# Designing a nanobody against a DUF4258 protein

The nanobody covers a surface formed mostly by β-strands of a DUF4258 domain-containing protein from *Caldiarchaeum subterraneum*. Aliphatic and aromatic side chains lie exposed there, with acidic residues nearby.

Target sequence: MSIVFECRDFVGRRVILWLNNWRHILAKRPWVYEHRAKIIKAVEKPDMVLEGDLGELLAVKWFKGLLEGVYLVVVYRPLNGEGFIVTA

Starting nanobody: QVQLQESGGGLVQPGGSLRLSCSASGSVFSEGVAGWYRQALGKQRELVANIFSQDKTNYIDSVKGRFTISRDNAKNMVYLQMNSLKPEDTAVYFCNAIVLDKRRLADLDSYWGQGTQVTVSS

The predicted pose of the binder on its target:
């Protein structure tokens, strides 16, 4: 029910992160808690977009200083904004 | 398996130039991130430059204006043009490719060459 954030991806599609999805991300990857703004940036202005086998989009963005200059990967489904997975 | 092979390293005087080349056995550079890393003796490997499949490039501050990364997707090649070389550029230079791991969503596969030595002697 609650929204953590809402943004537009690199071609203007609406992407919503729901609170229950956020909790699932944090359960697996607690370090992500402090990087919500970077998730939004990666979705809005990725350095690269890859497509998964089931039509998922992987928004990849390089951040200088994030975990010593690592790539942030945000996975989402373009049709309905579901299925956020974040890794680095 | 993708194989990467660097070439073009060598001994050069300060102020000189070298062009490093990296060949891939597959079309990984058009679909992912290509990068050059370097490791000086006794130091950790560090990123020098990268180029994304959508042509965005990044450089560390110490090489900006002197080094240029580029690619040729038709030849499966990535290049690093190194101008105005300094003794502190002495290192083993490694080519890197990063692509999506199709078997594990949100994971990236990383491929590395064996490295080529660049020595800038005073």
């Amino acid at each position: 029910m609650s929204i953590v954030f809402e943004c537009r991806d690199f071609v203007g599609r609406r992407v919503i992160l729901w609170l229950n999805n956020w909790r699932h991300i944090l359960a697996k990857r607690p370090w992500v808690y402090e990087h919500r703004a970077k998730i939004i940036k990666a979705v809005e202005k990725p350095d690269m977009v890859l497509e998964g086998d089931l039509g998922e989009l992987l928004a990849v963005k390089w951040f200088k200083g994030l975990l010593e200059g690592v790539y942030l990967v945000v996975v989402y489904r373009p049709l309905n904004g579901e299925g956020f997975i974040v890794t680095a | 398996q993708v194989q990467l092979q660097e070439s073009g390293g060598g001994l050069v005087q300060p102020g000189g130039s070298l062009r490093l080349s990296c060949s891939a056995s597959g079309s990984v550079f058009s679909e992912g991130v290509a990068g050059w890393y370097r490791q000086a003796l006794g130091k950790q490997r560090e990123l020098v430059a990268n180029i994304f499949s959508q042509d965005k490039t990044n450089y560390i501050d110490s090489v900006k204006g002197r080094f240029t990364i580029s690619r040729d997707n038709a030849k499966n090649m990535v290049y690093l043009q190194m101008n105005s070389l300094k003794p502190e550029d002495t290192a083993v230079y490694f080519c890197n490719a990063i692509v999506l791991d199709k078997r594990r969503l949100a994971d990236l596969d990383s491929y590395w060459g064996q490295g080529t030595q660049v020595t800038v002697s005073s």

All structures and outcomes here come from computed assessments of the interface, with no experimental measurement. Numbering runs sequentially along each chain, without an antibody scheme. Each candidate changes the template, the best nanobody so far, and is compared with it.

## CDR1, CDR2 and the target's strands

The first candidate is V33F/F52L/Q54M. Val33 rests on the target's Met48 and Tyr71, Phe52 covers both along with Asp47 and Trp62, and Gln54 grazes target residues 47–49. It scores below the template. No reliable binding arrangement emerges, perhaps because two residues sharing one patch are reshaped at once.

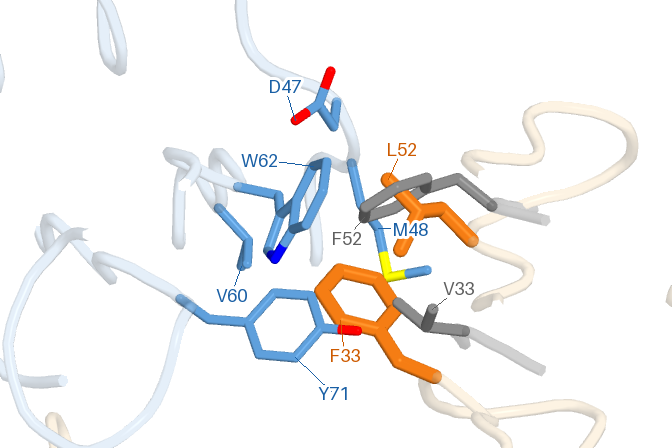
F52L and V33F near target Met48, Trp62 and Tyr71, with old side chains gray, new ones orange and target residues blue. The close-ups each come from a single predicted structure, whose polar contacts are dashed; the discussion ignores those that don't recur across predictions.

In G32D/K102R, Gly32 lies lightly against target Met48, while Lys102 hydrogen-bonds to the backbone of target Glu51. This pair also scores below the template. Its placement is uncertain, so contacts offer no explanation.

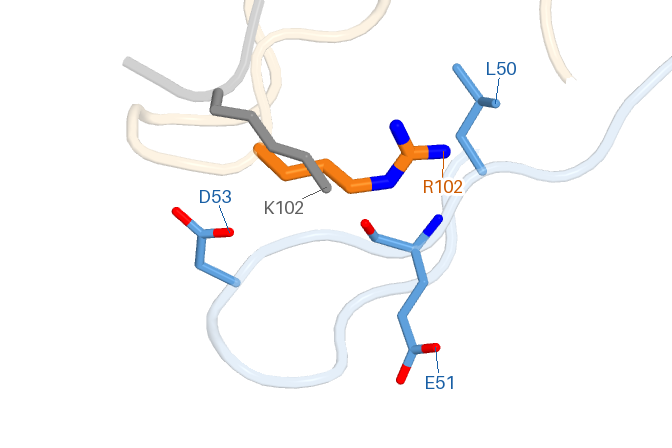
K102R, overlaid on the template's pose, near target Leu50, Glu51 and Asp53.

V33I/N50Y/L100R alters Val33 on the Met48–Tyr71 patch, Asn50, which hydrogen-bonds to target Tyr71, and Leu100, which lies against target Leu50 and Leu58. The result falls below the template, without a dependable model of the complex. A charge among leucines may be costly, as may replacing the asparagine.

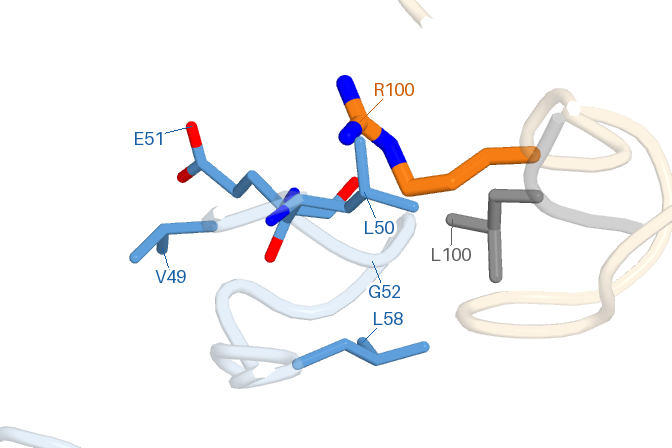
L100R, overlaid on the template's pose, near target Leu50 and Leu58.

F52L/L100R pairs two earlier changes, removing the ring beside target Trp62 and Tyr71 and the leucine beside target Leu50 and Leu58. Again the score is below the template's and the position unresolved. Two nonpolar contacts are plausibly weakened together.

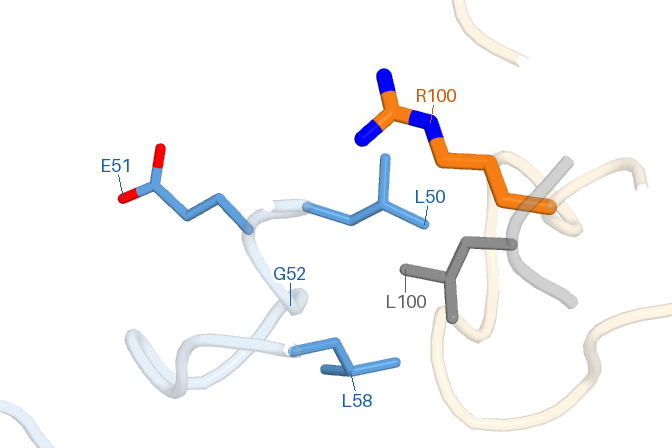
L100R beside target Leu50, Glu51 and Leu58.

## CDR3 and the aliphatic patch

Q54F/L100S/L105V replaces the peripheral Gln54 and two CDR3 leucines: Leu100 on target Leu50 and Leu58, and Leu105 on target Glu56 and Val75. It scores below the template and finds no convincing fit. Serine may offer too little nonpolar surface at 100.

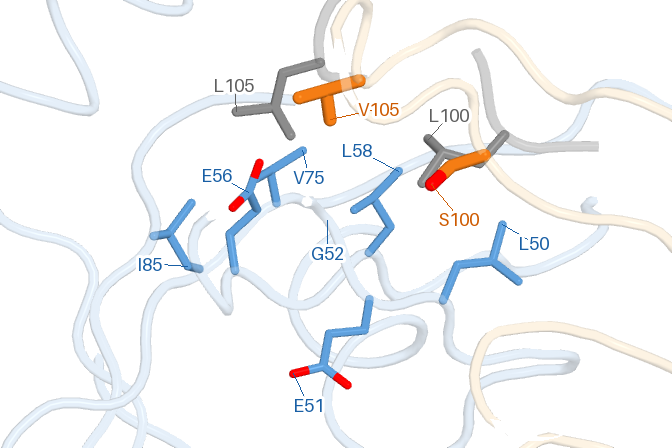
L105V and L100S near target Leu50, Glu56, Leu58 and Val75.

G32R/L100G adds a long side chain where glycine skims target Met48 and deletes the one touching target Leu50 and Leu58. The candidate comes in below the template. Its geometry is unreliable, though glycine would presumably leave those leucines uncovered.

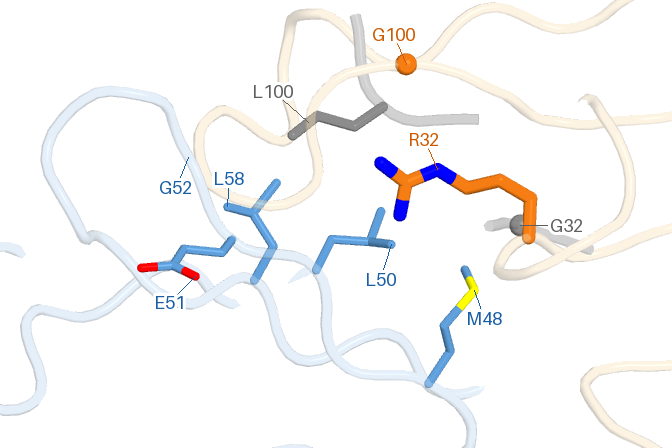
L100G and G32R, overlaid on the template's pose, near target Met48, Leu50 and Leu58.

V33D/L105Y/L108N exchanges three aliphatic residues, which respectively touch the target's Met48 and Tyr71, Glu56 and Val75, and Val73. It scores below the template, with no settled orientation. Aspartate and asparagine probably pay a price for shedding water against nonpolar partners.

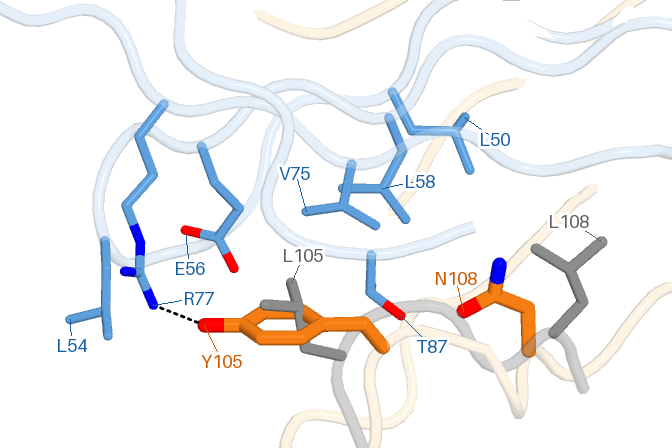
L105Y and L108N near target Glu56, Leu58, Val75 and Thr87.

F52G/Q54T/L100V strips the ring from the Met48–Tyr71 patch, shortens Gln54 at its edge, and trims the leucine facing target Leu50 and Leu58. The score drops below the template's. The complex is poorly defined, and lost packing is a reasonable suspect.

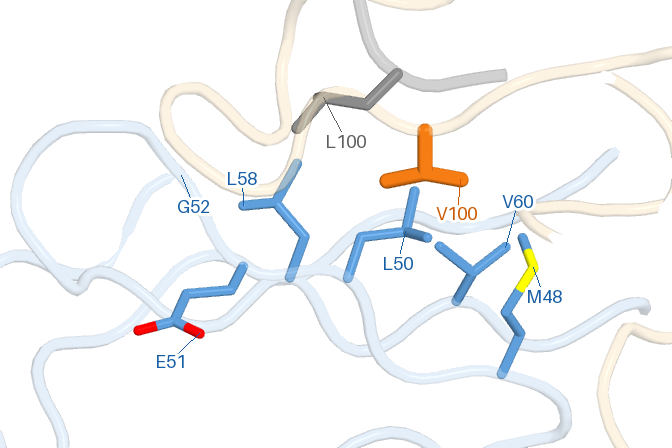
L100V, overlaid on the template's pose, near target Leu50, Leu58 and Val60.

## Around Tyr71 and Thr87

G32R/F52I/I98V changes Gly32, marginally touching target Met48, and Phe52 and Ile98, both against target Tyr71. This combination scores below the template and cannot be placed confidently. Smaller side chains may enclose the tyrosine less well.

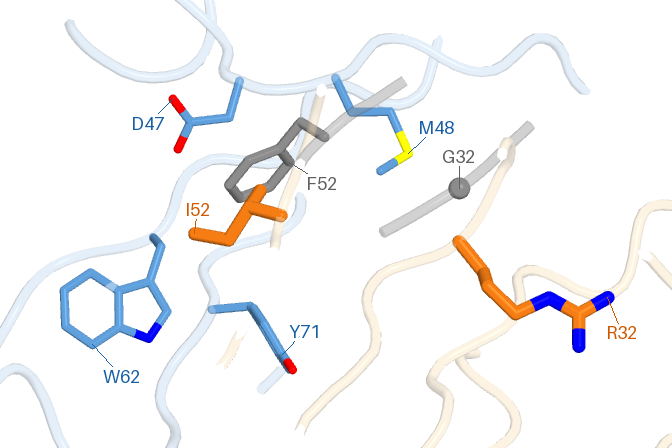
F52I and G32R near target Met48, Trp62 and Tyr71.

G32D/F52Y/A106D alters Gly32 near target Met48, adds a hydroxyl to the ring over target Tyr71, and replaces Ala106, which brushes target Leu58, Val73, Val75, Ile85 and Thr87. It too scores below the template, leaving no trustworthy structure. A carboxylate seems ill suited to the mostly nonpolar surroundings of 106.

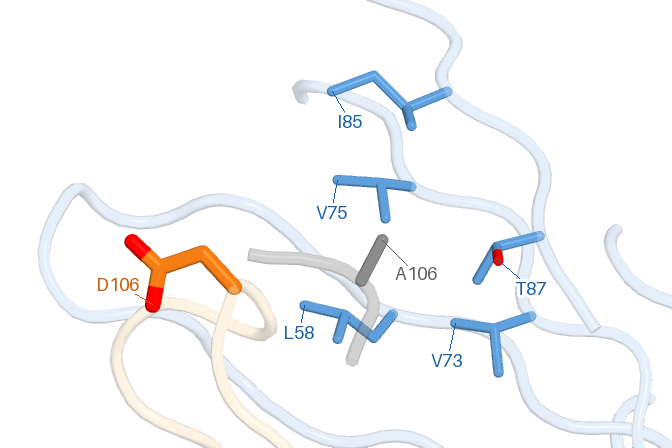
A106D, overlaid on the template's pose, near target Val73, Val75, Ile85 and Thr87.

Q54N/K102R/A106G shortens Gln54 near target Asp47, replaces the lysine bonded to target Glu51's backbone, and removes the alanine methyl near target Thr87. The candidate scores above the template and replaces it. Asn54 hydrogen-bonds to the Asp47 backbone and contacts target Met48, Arg102 keeps the Glu51 bond, and Gly106's backbone bonds to Thr87. The binder's Lys56 also loses its unfavorable proximity to target Lys61. The added hydrogen bonds may account for the gain, although no change is isolated.

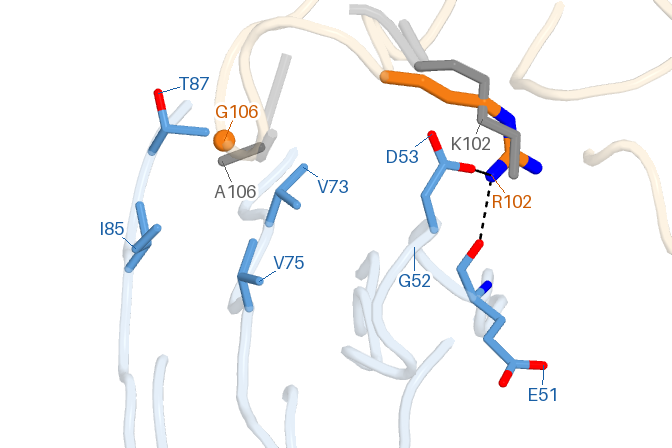
A106G and K102R near target Glu51, Asp53, Val75 and Thr87.

Next comes L100I/R103S/L105S. Leu100 touches target Leu50 and Leu58, Arg103 has no steady partner, and Leu105 touches target Glu56, Leu58 and Val75. Scoring above the template, this becomes the new one. Ile100 contacts target Leu50 and Val60, while the serines barely meet the target. Arg102 gains a main-chain bond with target Asp53, and framework Tyr37 meets target Glu68. The loop may sit better with isoleucine and two smaller residues; Leu105 is evidently dispensable here.

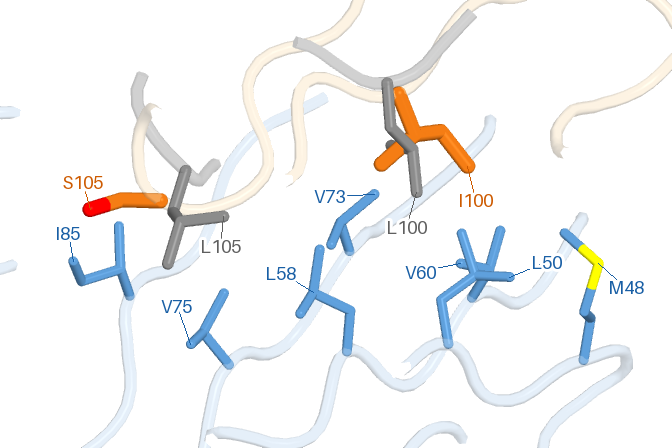
L100I and L105S near target Leu50, Leu58, Val60 and Val75.

V33L/F52K/G106W changes Val33, now touching only target Tyr71, Phe52 on target Asp47, Met48 and Tyr71, and Gly106, loosely beside target Leu58, Val73 and Val75. It scores below the template. The nanobody binds differently in the model: Leu33 meets target Leu50, Lys52 forms a salt bridge with target Glu51 and bonds to the Gly52 backbone, and Trp106 lies on target Glu56 and Arg77. These contacts apparently fail to repay leaving Tyr71.

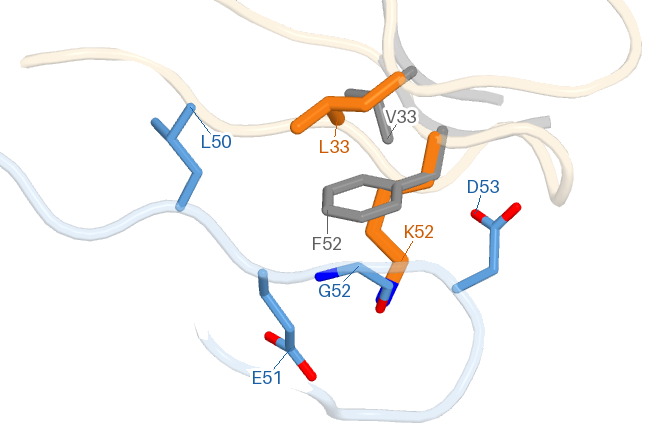
F52K and V33L near target Leu50, Glu51 and Gly52, with the old binder overlaid on the new pose.

G32D/V33I revisits Gly32, at the fringe of target Met48, and Val33, on target Tyr71. The pair scores above the template and is carried forward. Ile33 reaches both Met48 and Tyr71, probably helped by its extra carbon, while Asp32 remains marginal. Arg102 trades its bond to target Glu51 for contact with target Gly52. Both changes appeared in earlier losing candidates, a reminder that context matters.

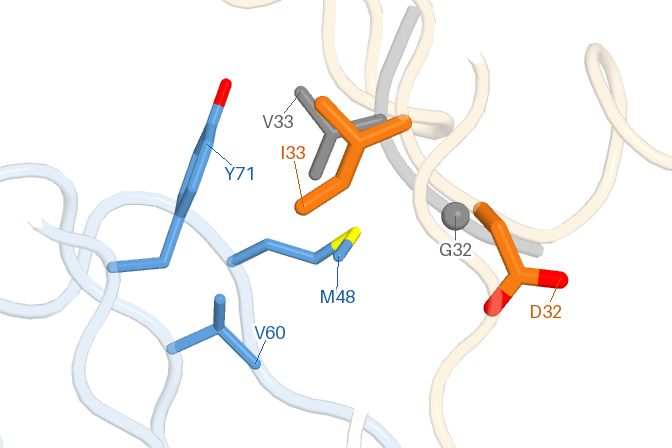
V33I and G32D near target Met48, Val60 and Tyr71.

## The flanks of the aromatic patch

In N58H/L108M, Asn58 rests on target Trp62, and Leu108 on target Val73, Thr87 and Ala88. This candidate scores above the template and succeeds it. His58 keeps Trp62 and adds packing and a hydrogen bond with target Asp47. Met108 touches target Tyr71, Val73 and Ala88. Either histidine's polar ring or methionine's flexible reach could supply the benefit.

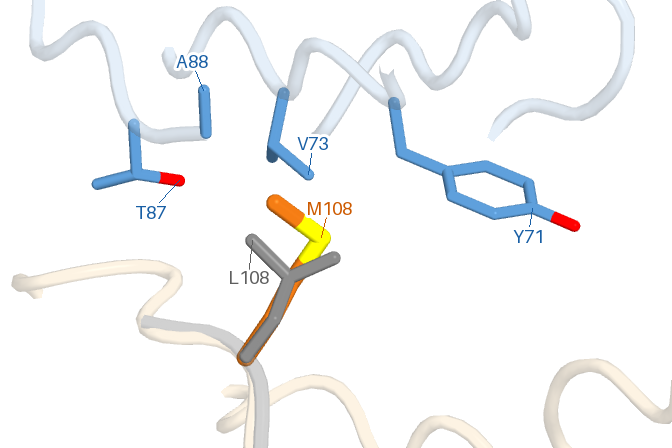
L108M among target Tyr71, Val73, Thr87 and Ala88.

F52V/R102K/S105I replaces the ring on target Asp47, Met48 and Tyr71, the arginine lying along target Leu50, Gly52 and Asp53, and a serine grazing target Arg29, Val75, Ile85 and Thr87. The score falls far below the template's, and no credible arrangement remains. Valine may cover too little of the patch, though the other changes could contribute.

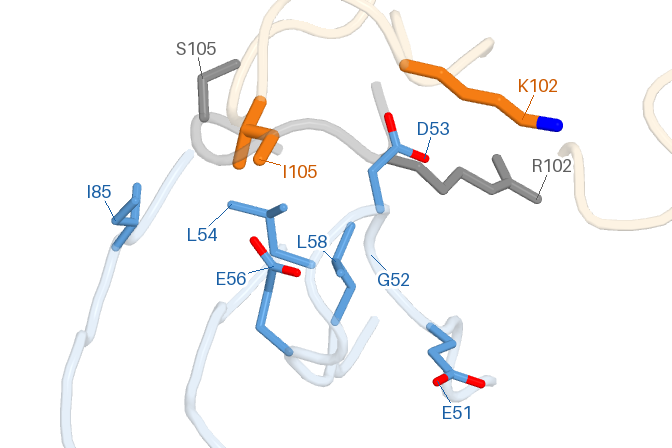
R102K and S105I, overlaid on the template's pose, near target Gly52, Asp53, Glu56 and Ile85.

I33V/F52L/G106F shrinks two residues on target Met48 and Tyr71 and enlarges the glycine whose backbone bonds to target Thr87. It scores far below the template. Leu52 keeps the same partners, but Val33 loses Met48, and Phe106 exchanges the hydrogen bond for packing on target Glu56, Leu58 and Val75. Framework contacts with target Leu67 and Glu68 are lost, including Arg45's salt bridge, suggesting that the disturbance spreads across the interface.

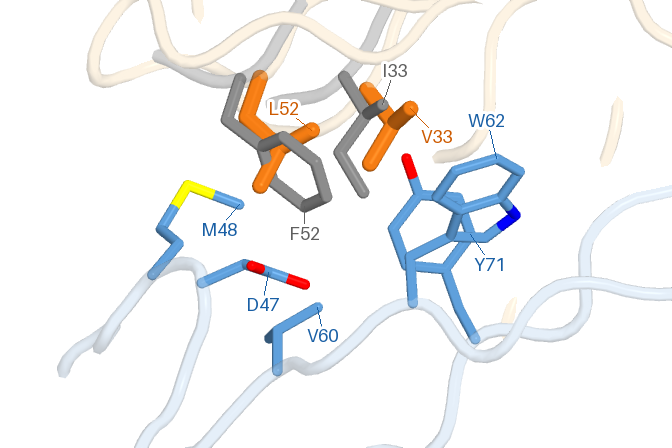
F52L and I33V near target Asp47, Met48 and Tyr71.

K56Y/R104P/M108I alters Lys56, salt-bridged to target Asp47, Arg104, resting on target Leu54, and Met108, on target Tyr71, Val73 and Ala88. The outcome is far below the template. The nanobody shifts: Tyr56 meets target Met48, Pro104 has no steady contact, and Ile108 moves to target Val75 and Ile85, its backbone bonding to target Arg29. Ile33 leaves its patch and the binder's Glu31 approaches target Asp53. Lost anchors and charge repulsion probably outweigh the new contacts.

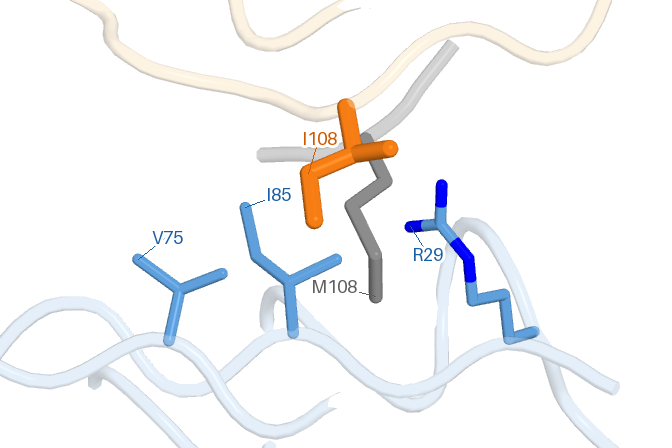
M108I near target Arg29, Val75 and Ile85, with the old binder overlaid on the new pose.

N50M/H58S/S103G replaces Asn50, bonded to target Tyr71, His58, on target Asp47 and Trp62, and Ser103, just touching target Asp53. This scores far below the template. Met50 packs against Trp62 and Tyr71 without the hydrogen bond, Ser58 has no steady partner, and Gly103 stays peripheral. Ser105 gains a backbone bond to target Thr87, but Ile33 loses target Met48, and framework Asp61 its salt bridge to target Lys64. Added nonpolar contact seems a poor substitute for the lost polar bonds.

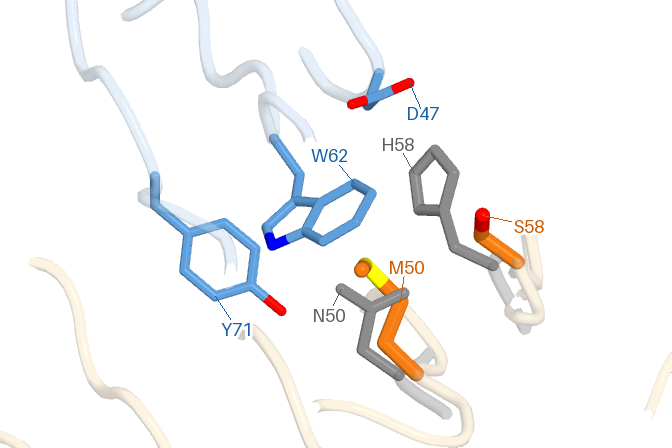
N50M and H58S near target Asp47, Trp62 and Tyr71.

## What the target asks of a binder

The best design carries G32D/V33I/Q54N/N58H/L100I/K102R/R103S/L105S/A106G/L108M. It scores far above the starting nanobody, with a moderately confident predicted interface.

Its sequence: QVQLQESGGGLVQPGGSLRLSCSASGSVFSEDIAGWYRQALGKQRELVANIFSNDKTHYIDSVKGRFTISRDNAKNMVYLQMNSLKPEDTAVYFCNAIVIDRSRSGDMDSYWGQGTQVTVSS

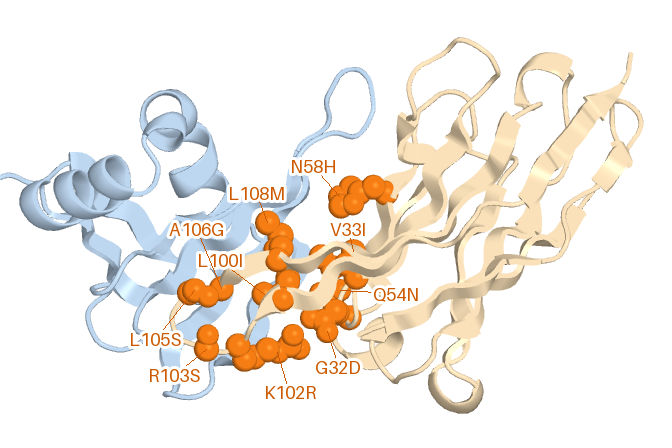
The final complex, with the target pale blue, the binder pale orange and side chains differing from the start as orange spheres.

The predictions favor nonpolar coverage around target Met48 and Tyr71, supplied by the binder's Ile33, Phe52, Ile98 and Met108, with Ile100 on target Leu50, Val60 and Val73. Every candidate replacing Phe52 scores lower, although that change is never tested alone.

They also favor specific polar partners: the binder's Asn50 for target Tyr71, and Asn54, Lys56 and His58 for target Asp47. In CDR3, Arg102 follows the target backbone at Asp53, Gly106 bonds to Thr87, and Asp107 pairs with Arg29. The framework adds salt bridges to target Lys64 and Glu68.

Because changes come in groups, the cautions are inferences. The predictions argue against charged or smaller residues at binder position 100, bulk or charge at 106, and giving up the polar bonds at 50, 56 and 58, while small serines suffice at 103 and 105.